The binder covers a surface of a thioredoxin domain-containing protein from the Asgard group where helices meet loops, presenting aromatic rings, basic side chains and exposed backbone. It is a 78-residue minibinder that faces this surface with helices 2 and 3. All structures and binding effects here are computed, and none has been tested by experiment.

Target sequence: MTTLSEIRPDAPSSNEAIEIIKPAYRGGFIRQRDEYKLNSEAVEKLKGLINDYTVVILFADWCGDSRRALPVLALLEQELGKTIPALGGMTKPPYGSGKHWAVPPSPPEVDICDVTSSPTIMIFDKDGDEVGRIKTRPKMTPTIEDEIVKIIEDSRGNVRTL

Starting binder sequence: SKLLEAYKQKIKDMAKEIKAIVKKDPSKEPALIAEWFAFNENALIYLAANGMYKEYDKLWDFFSDQFNELMDDIRAMQ

Computed backbone of the complex, before any changes:
Amino acid sequence: MTTLSEIRPDAPSSNEAIEIIKPAYRGGFIRQRDEYKLNSEAVEKLKGLINDYTVVILFADWCGDSRRALPVLALLEQELGKTIPALGGMTKPPYGSGKHWAVPPSPPEVDICDVTSSPTIMIFDKDGDEVGRIKTRPKMTPTIEDEIVKIIEDSRGNVRTL
Amino acid sequence: SKLLEAYKQKIKDMAKEIKAIVKKDPSKEPALIAEWFAFNENALIYLAANGMYKEYDKLWDFFSDQFNELMDDIRAMQ
């Protein structure tokens, strides 16, 4: 069971995480942030929903899908006035290790939270329980911000069936 | 761009060399992969420093595809 308490409390925000990305990759993240236009309908919905939820991203500097995802979360921080913690440094392990990520230098949260993809975006409710995650790219909607809305709405509107 | 194509060719050549070496001695994989990443990262830095952002984006995606292909090939050797 993944809980928010398993994420280090000192994780940088999404905007702070972009500033410490390796020089080779940082410009690509910054340009994506500068060029991306958030879906305004999704943002308006999130303004009404996000106070009850925490979004966290694990990502890798070298990863193209991370380059497209982290900037969206950085824009959401700005629009929503809410911190979205971001942990970088995900690194593939050497041949034959049996692990999905090398820890270190990957954050230990990749193992604790069963992270198998770069990026992984996790959404936690007020109790700190995970209500969903986005692996790599949105699967149900066209954009990351729309997918976050859908995960939250599904968690509020559905009786969980076991 | 001639520079972009030269970078792409070198990345492919290094991938072939890594496969050949790792087939014979798997213990060399971590250092070879690190060197390959370093080459690509230095190329990205050069492209960005020269304002070649279209080539930068193309090289990034090309290397990502090469990396996935190389990892699949190495896994298949097991």
């Amino acid at each position: 069971m993944t809980t928010l308490s398993e994420i280090r409390p000192d994780a940088p925000s999404s905007n702070e995480a972009i500033e410490i990305i390796k020089p080779a990759y940082r410009g690509g993240f910054i340009r994506q942030r500068d060029e991306y236009k958030l879906n305004s309908e999704a943002v308006e919905k999130l303004k009404g929903l996000i106070n009850d939820y925490t979004v966290v991203i694990l990502f890798a500097d070298w990863c193209g899908d991370s380059r497209r995802a982290l900037p969206v979360l950085a824009l959401l921080e700005q629009e929503l006035g809410k911190t979205i913690p971001a942990l970088g440094g995900m690194t593939k392990p050497p041949y034959g290790s049996g692990k999905h990520w090398a820890v270190p230098p990957s954050p230990p949260e990749v193992d604790i939270c069963d992270v198998t993809s770069s990026p992984t975006i996790m959404i936690f409710d007020k109790d700190g329980d995970e209500v969903g995650r986005i692996k790599t790219r949105p699967k149900m909607t066209p954009t990351i911000e729309d997918e976050i809305v859908k995960i939250i709405e599904d968690s509020r509107g559905n009786v969980r069936t076991l | 761009s001639k520079l972009l194509e030269a970078y792409k060719q070198k990345i492919k050549d290094m991938a072939k060399e890594i496969k050949a070496i790792v087939k014979k001695d798997p213990s060399k994989e971590p250092a070879l992969i690190a060197e390959w990443f370093a080459f690509n990262e230095n190329a990205l830095i050069y492209l960005a420093a020269n304002g070649m952002y279209k080539e930068y984006d193309k090289l990034w995606d090309f290397f990502s595809d090469q990396f996935n292909e190389l990892m699949d090939d190495i896994r298949a050797m097991q």

Each round edits the running best, initially the starting design. Residues belong to the binder unless marked as the target's.

## Round 1: positions 56 and 61

Y56→F + D61→Y is computed to be strongly unfavorable. On helix 3, F56 still rests on target G28 but lacks the hydroxyl that bonded to the backbone of target A24, Y25 and G28. Y61 trades a salt bridge with target R67 for packing against target G64 and R68. Either polar loss could contribute.

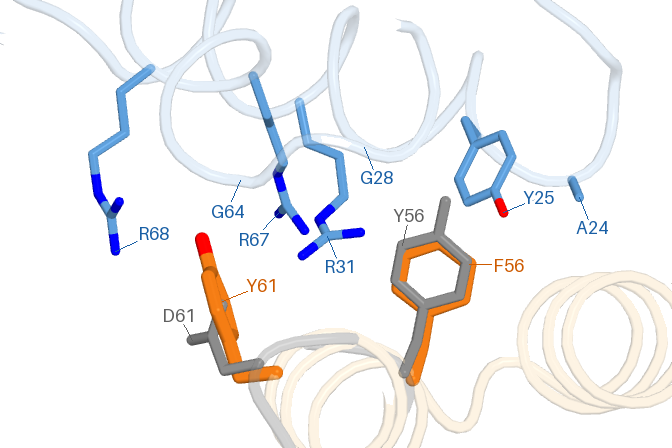
Y56→F + D61→Y near target A24, Y25, G28 and R67, with old side chains gray, new ones orange and target residues blue. Here and below, any dashes link polar atoms that lie close in one sampled model; the text counts only contacts that most of the models share.

## Round 2: positions 41 and 56

E41→I + Y56→V is computed to be highly unfavorable. The variant cannot be placed reliably, so its contacts are unknown. Isoleucine cannot reproduce E41's salt bridge to target K22 or hydrogen bond to target Y25, and valine lacks Y56's hydroxyl.

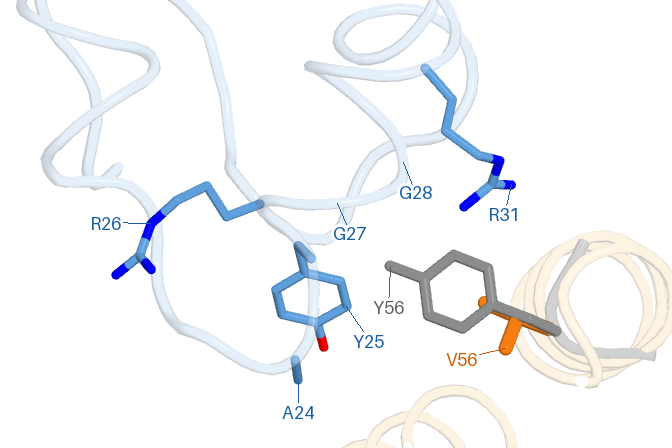
Y56→V, overlaid on the earlier pose, near target A24, Y25 and G28.

## Round 3: position 56

Alone, Y56→F is computed to be unfavorable. The ring stays against target G28 while the backbone hydrogen bonds vanish, which points to the hydroxyl's value. The milder penalty suggests that D61→Y added to the cost in round 1.

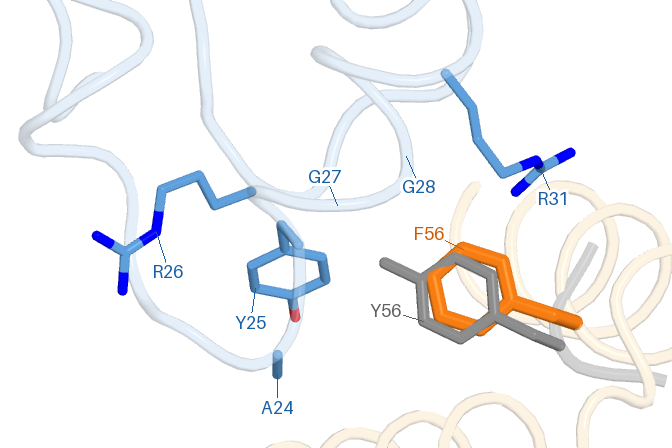
Y56→F beside target A24, Y25 and G28.

## Round 4: positions 55 and 56

The computed effect of E55→D + Y56→F is unfavorable. Neither acid at position 55 engages the target steadily, so the missing hydrogen bonds at 56 are the likelier cause.

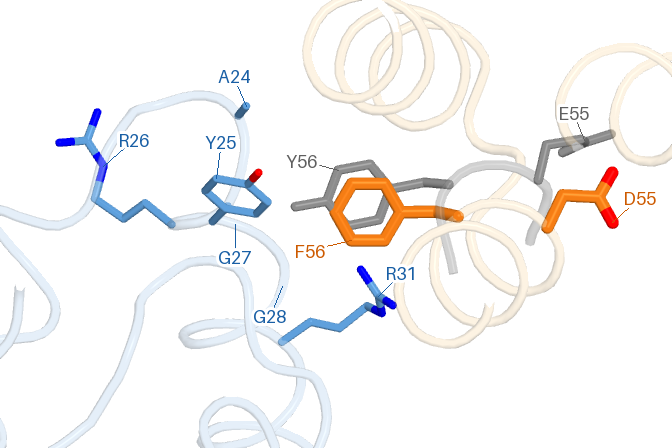
E55→D + Y56→F with target A24, Y25 and G28.

## Round 5: position 57

D57→Y is computed to be very unfavorable. Tyrosine lies against target R67, but the salt bridge to target R31 is gone. An acid appears to suit these arginines better than a bulky neutral ring.

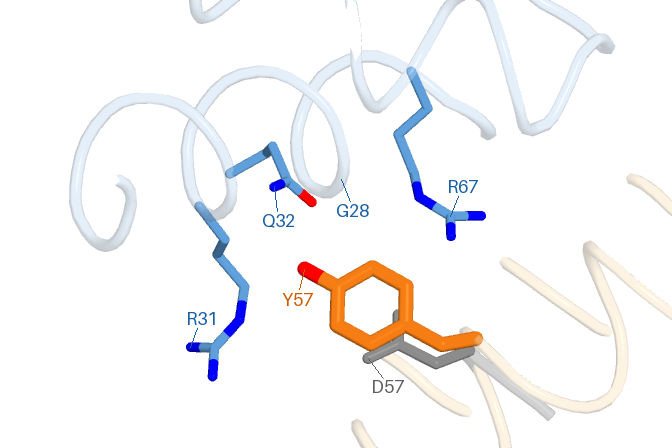
D57→Y near target R31 and R67.

## Round 6: position 26

P26→L is computed to be roughly neutral. Both side chains meet target Y95 from helix 2, suggesting that either nonpolar surface serves. Proline is retained.

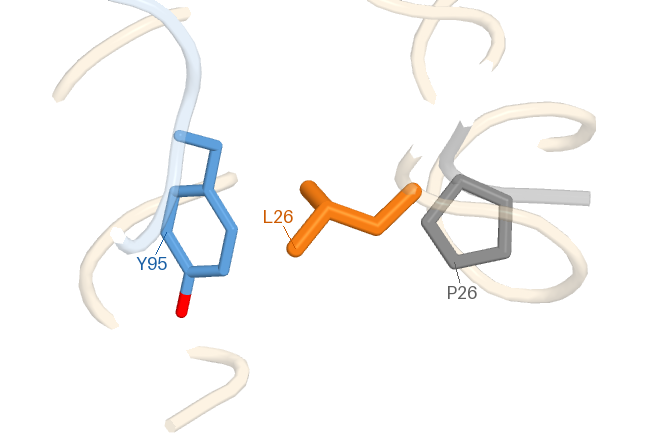
P26→L beside target Y95.

## Round 7: position 67

F67→Y is computed to be favorable and enters the running best. This helix 3 ring keeps its packing against target W62 and K92, and the added hydroxyl bonds to the backbone of the latter, a plausible source of the gain. Nearby, S64 acquires a hydrogen bond to the backbone of target G64.

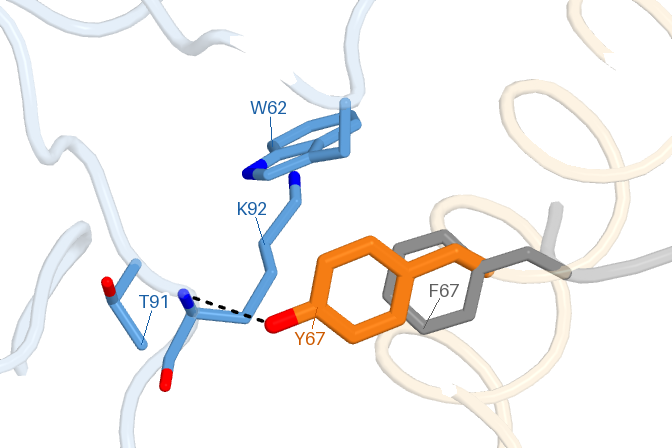
F67→Y with target W62, T91 and K92.

## Round 8: positions 56 and 68

Against the new running best, Y56→F + N68→D is computed to be unfavorable. D68 turns a hydrogen bond with target K92 into a salt bridge, but F56 gives up the bonds to the backbone of target A24 and G28, and S64 loses its bond to target G64. Any benefit from the charge seems too small to compensate.

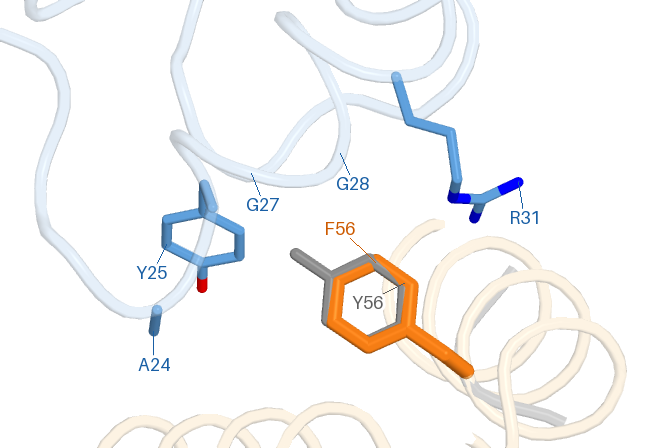
Y56→F near target A24, Y25 and G28.

## Round 9: positions 37 and 41

F37→L + E41→D, both on helix 2, is computed to be markedly unfavorable. Leucine loses F37's contact with target W62. The shorter acid keeps its polar links to target K22 and Y25 but no longer packs against them, and Y67 loses its backbone bond. The two edits' shares cannot be separated.

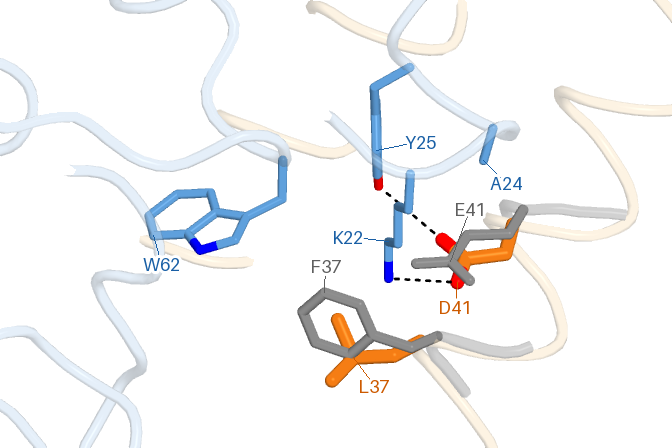
F37→L + E41→D with target K22, A24, Y25 and W62.

## Round 10: positions 44 and 71

For L44→N + M71→I, the computed effect is strongly unfavorable. I71 touches target K92 as methionine did, whereas position 44 shifts from target Y25 to target A24. Removing leucine's nonpolar cover from that ring may be the main cost, although neither edit is isolated.

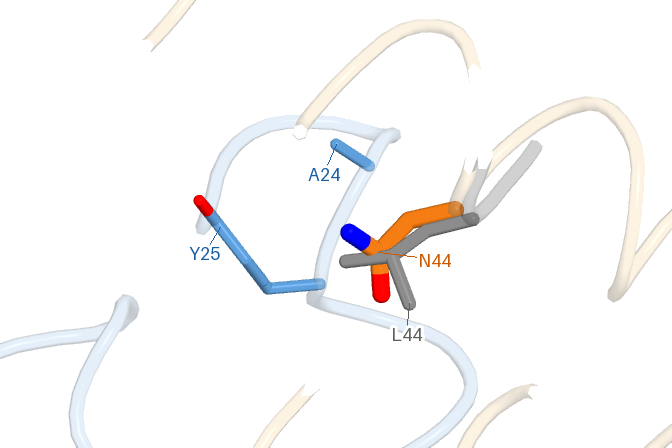
L44→N beside target A24 and Y25.

## Round 11: positions 40 and 44

N40→D + L44→Y is computed to be unfavorable by a wide margin. Position 40 only grazes target Y25 in either form, and Y44 still packs against it. However, Y56 loses its bond to target G28 and S64 its bond to target G64, perhaps because the larger ring shifts the fit.

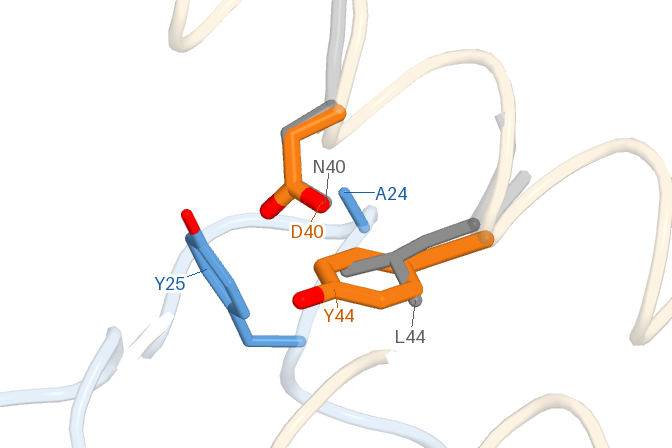
N40→D + L44→Y near target A24 and Y25.

## Round 12: positions 45 and 60

I45→L + W60→Q is computed to be favorable, and both edits are carried forward. L45 preserves the contact with target A24. On helix 3, W60 lay across a broad patch including target Y25, F29 and W62, and bonded to the backbone of the last. The smaller Q60 still touches target W62 and forms hydrogen bonds to target R67 and the backbone of target D61.

Around it, D57 gains a salt bridge to target R67 and S64 a bond to the backbone of target W62, though Y56 loses its bond to target G28. This polar network may outweigh the lost packing, but the credit belongs to the pair.

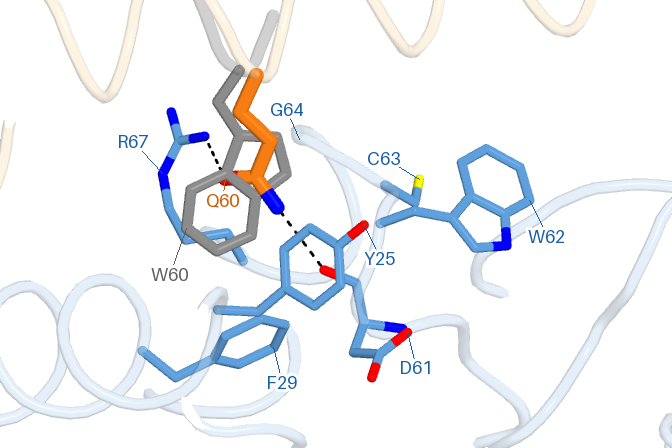
W60→Q among target Y25, F29, D61, W62 and R67.

## Round 13: position 41

E41→N is computed to be highly unfavorable. Shorter and uncharged, asparagine loses the salt bridge to target K22 and the hydrogen bond to target Y25, which it now scarcely reaches. Together with round 9, this suggests that both charge and length matter.

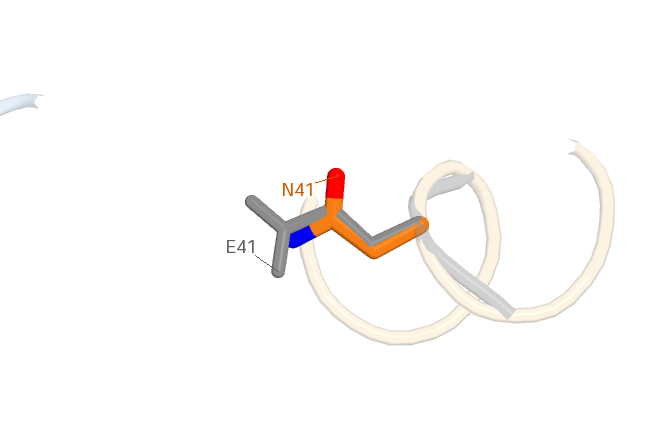
E41→N, with the old binder overlaid on the new pose and no target residue close enough to draw.

## Round 14: positions 22 and 37

The pair V22→F + F37→V is computed to be unfavorable. F22 reaches from helix 1 to lie against target Y95, which valine only brushed, but V37 loses contact with target W62. The new packing apparently does not replace the old.

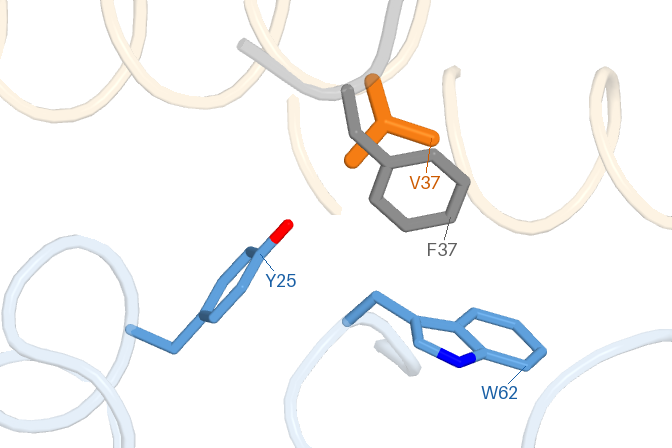
F37→V with target Y25 and W62.

## Round 15: position 37

F37→K is computed to be severely unfavorable. No reliable pose emerges, so new contacts cannot explain the result. A flexible, charged side chain is probably a poor substitute for the ring against target W62.

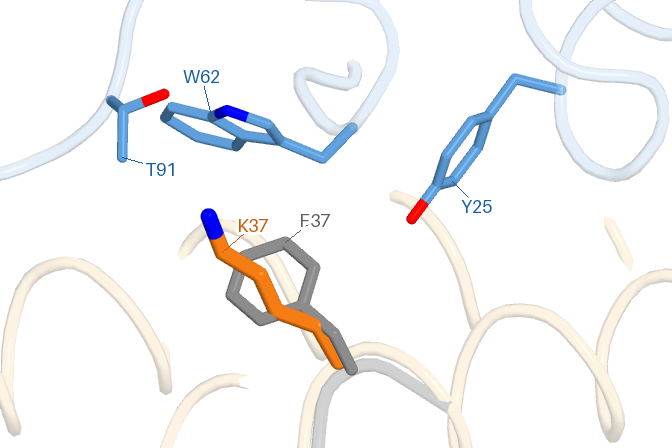
F37→K, overlaid on the earlier pose, near target Y25, W62 and T91.

## Round 16: positions 60 and 64

Q60→L + S64→G is computed to be about neutral and is not adopted. L60 only skims the target and glycine makes no steady contact, so both positions lose their hydrogen bonds, while L45 gains contact with target P23. The contacts do not explain this tolerance, which cautions against crediting those bonds for round 12.

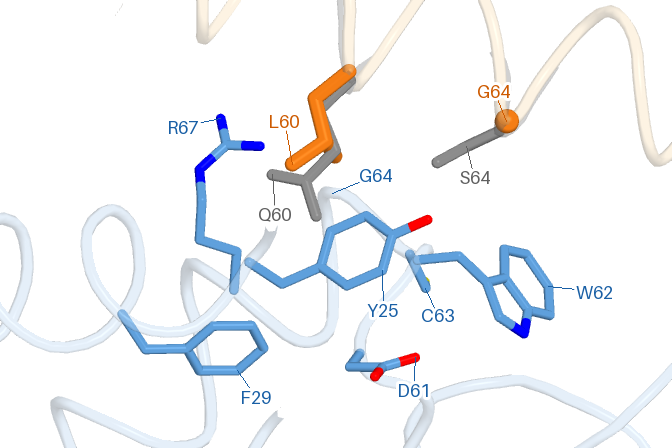
Q60→L + S64→G near target D61, W62, G64 and R67.

## Round 17: positions 60 and 78

With Q60→L + Q78→K, the computed effect is essentially neutral, and the running best stands. L60 leans on target R67 without hydrogen bonding. At the C terminus, K78 loses the backbone bond to target G96 and most contact with target Y95. Neither glutamine appears essential.

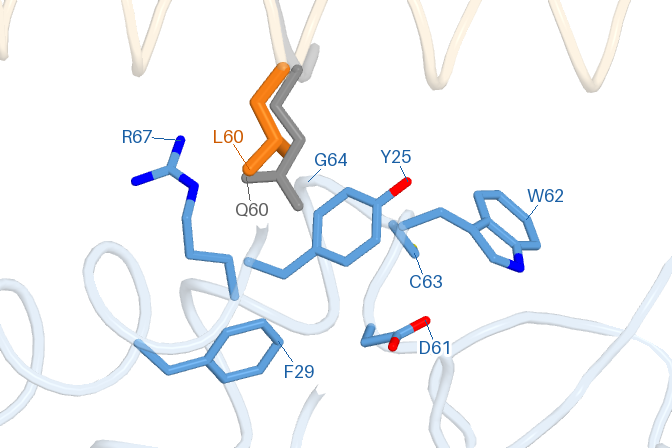
Q60→L with target D61, W62 and R67.

## Round 18: position 75

R75→M is computed to make little difference, so arginine stays. Its hydrogen bond to the backbone of target K99 gives way to glancing contact with target P93 and K99. That bond, near the end of helix 3, probably contributes little.

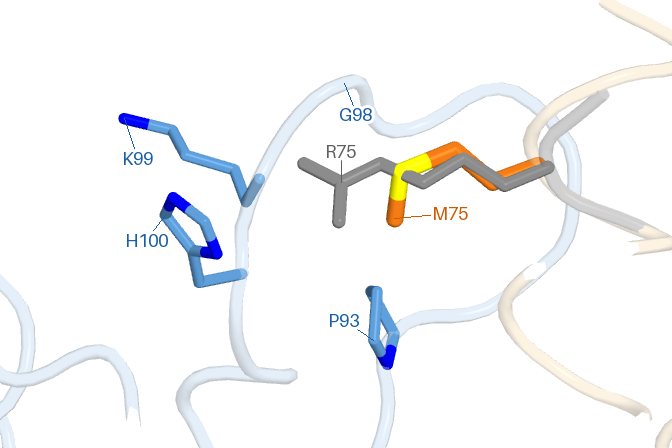
R75→M near target P93 and K99.

## Round 19: positions 56 and 67

Y56→I + Y67→F is computed to be strongly unfavorable. I56 loses the backbone bonds to target A24 and Y25 and the packing on target G28, merely brushing target R31. F67 keeps its packing but cannot bond to the backbone of target K92. Both losses agree with rounds 3 and 7.

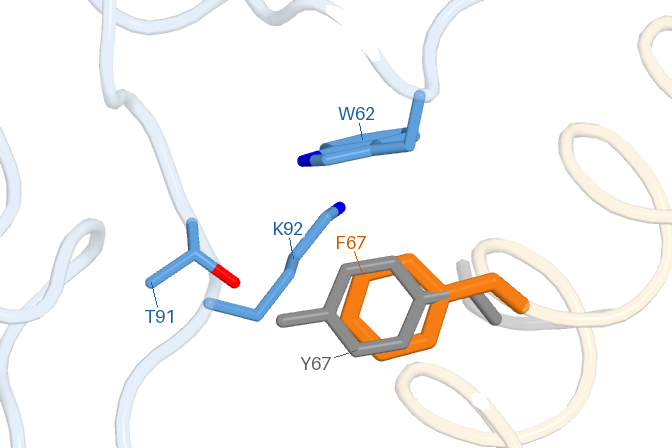
Y67→F beside target W62, T91 and K92.

## What the target wants from a binder

The best design overall is that of round 12, carrying I45→L + W60→Q + F67→Y, a combination computed to be strongly favorable relative to the start.

Its sequence: SKLLEAYKQKIKDMAKEIKAIVKKDPSKEPALIAEWFAFNENALLYLAANGMYKEYDKLQDFFSDQYNELMDDIRAMQ

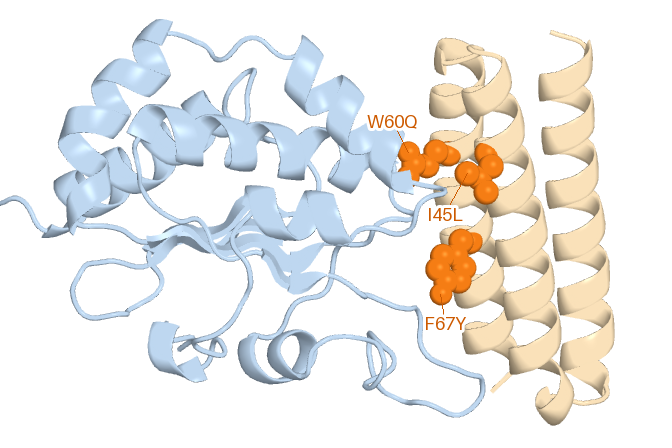
The whole final complex, with the target pale blue, the binder pale orange and side chains that differ from the start as orange spheres.

The predictions favor tyrosines at 56 and 67, each pairing ring packing with hydrogen bonding to the target's backbone. On helix 2, they favor phenylalanine at 37 against target W62, glutamate at 41 reaching target K22 and Y25, and, on the evidence of paired edits, leucine at 44. Acids at 57 and probably 61 suit the target's R31, R67 and R68.

Position 60 does not seem to need a large ring: alongside L45, glutamine and leucine fare similarly. Positions 26, 64, 75 and 78 tolerate the replacements tried. The predictions weigh against removing either tyrosine hydroxyl, shortening or neutralizing E41, replacing F37 with a smaller or charged side chain, and putting bulky neutral rings where acids meet the target's arginines.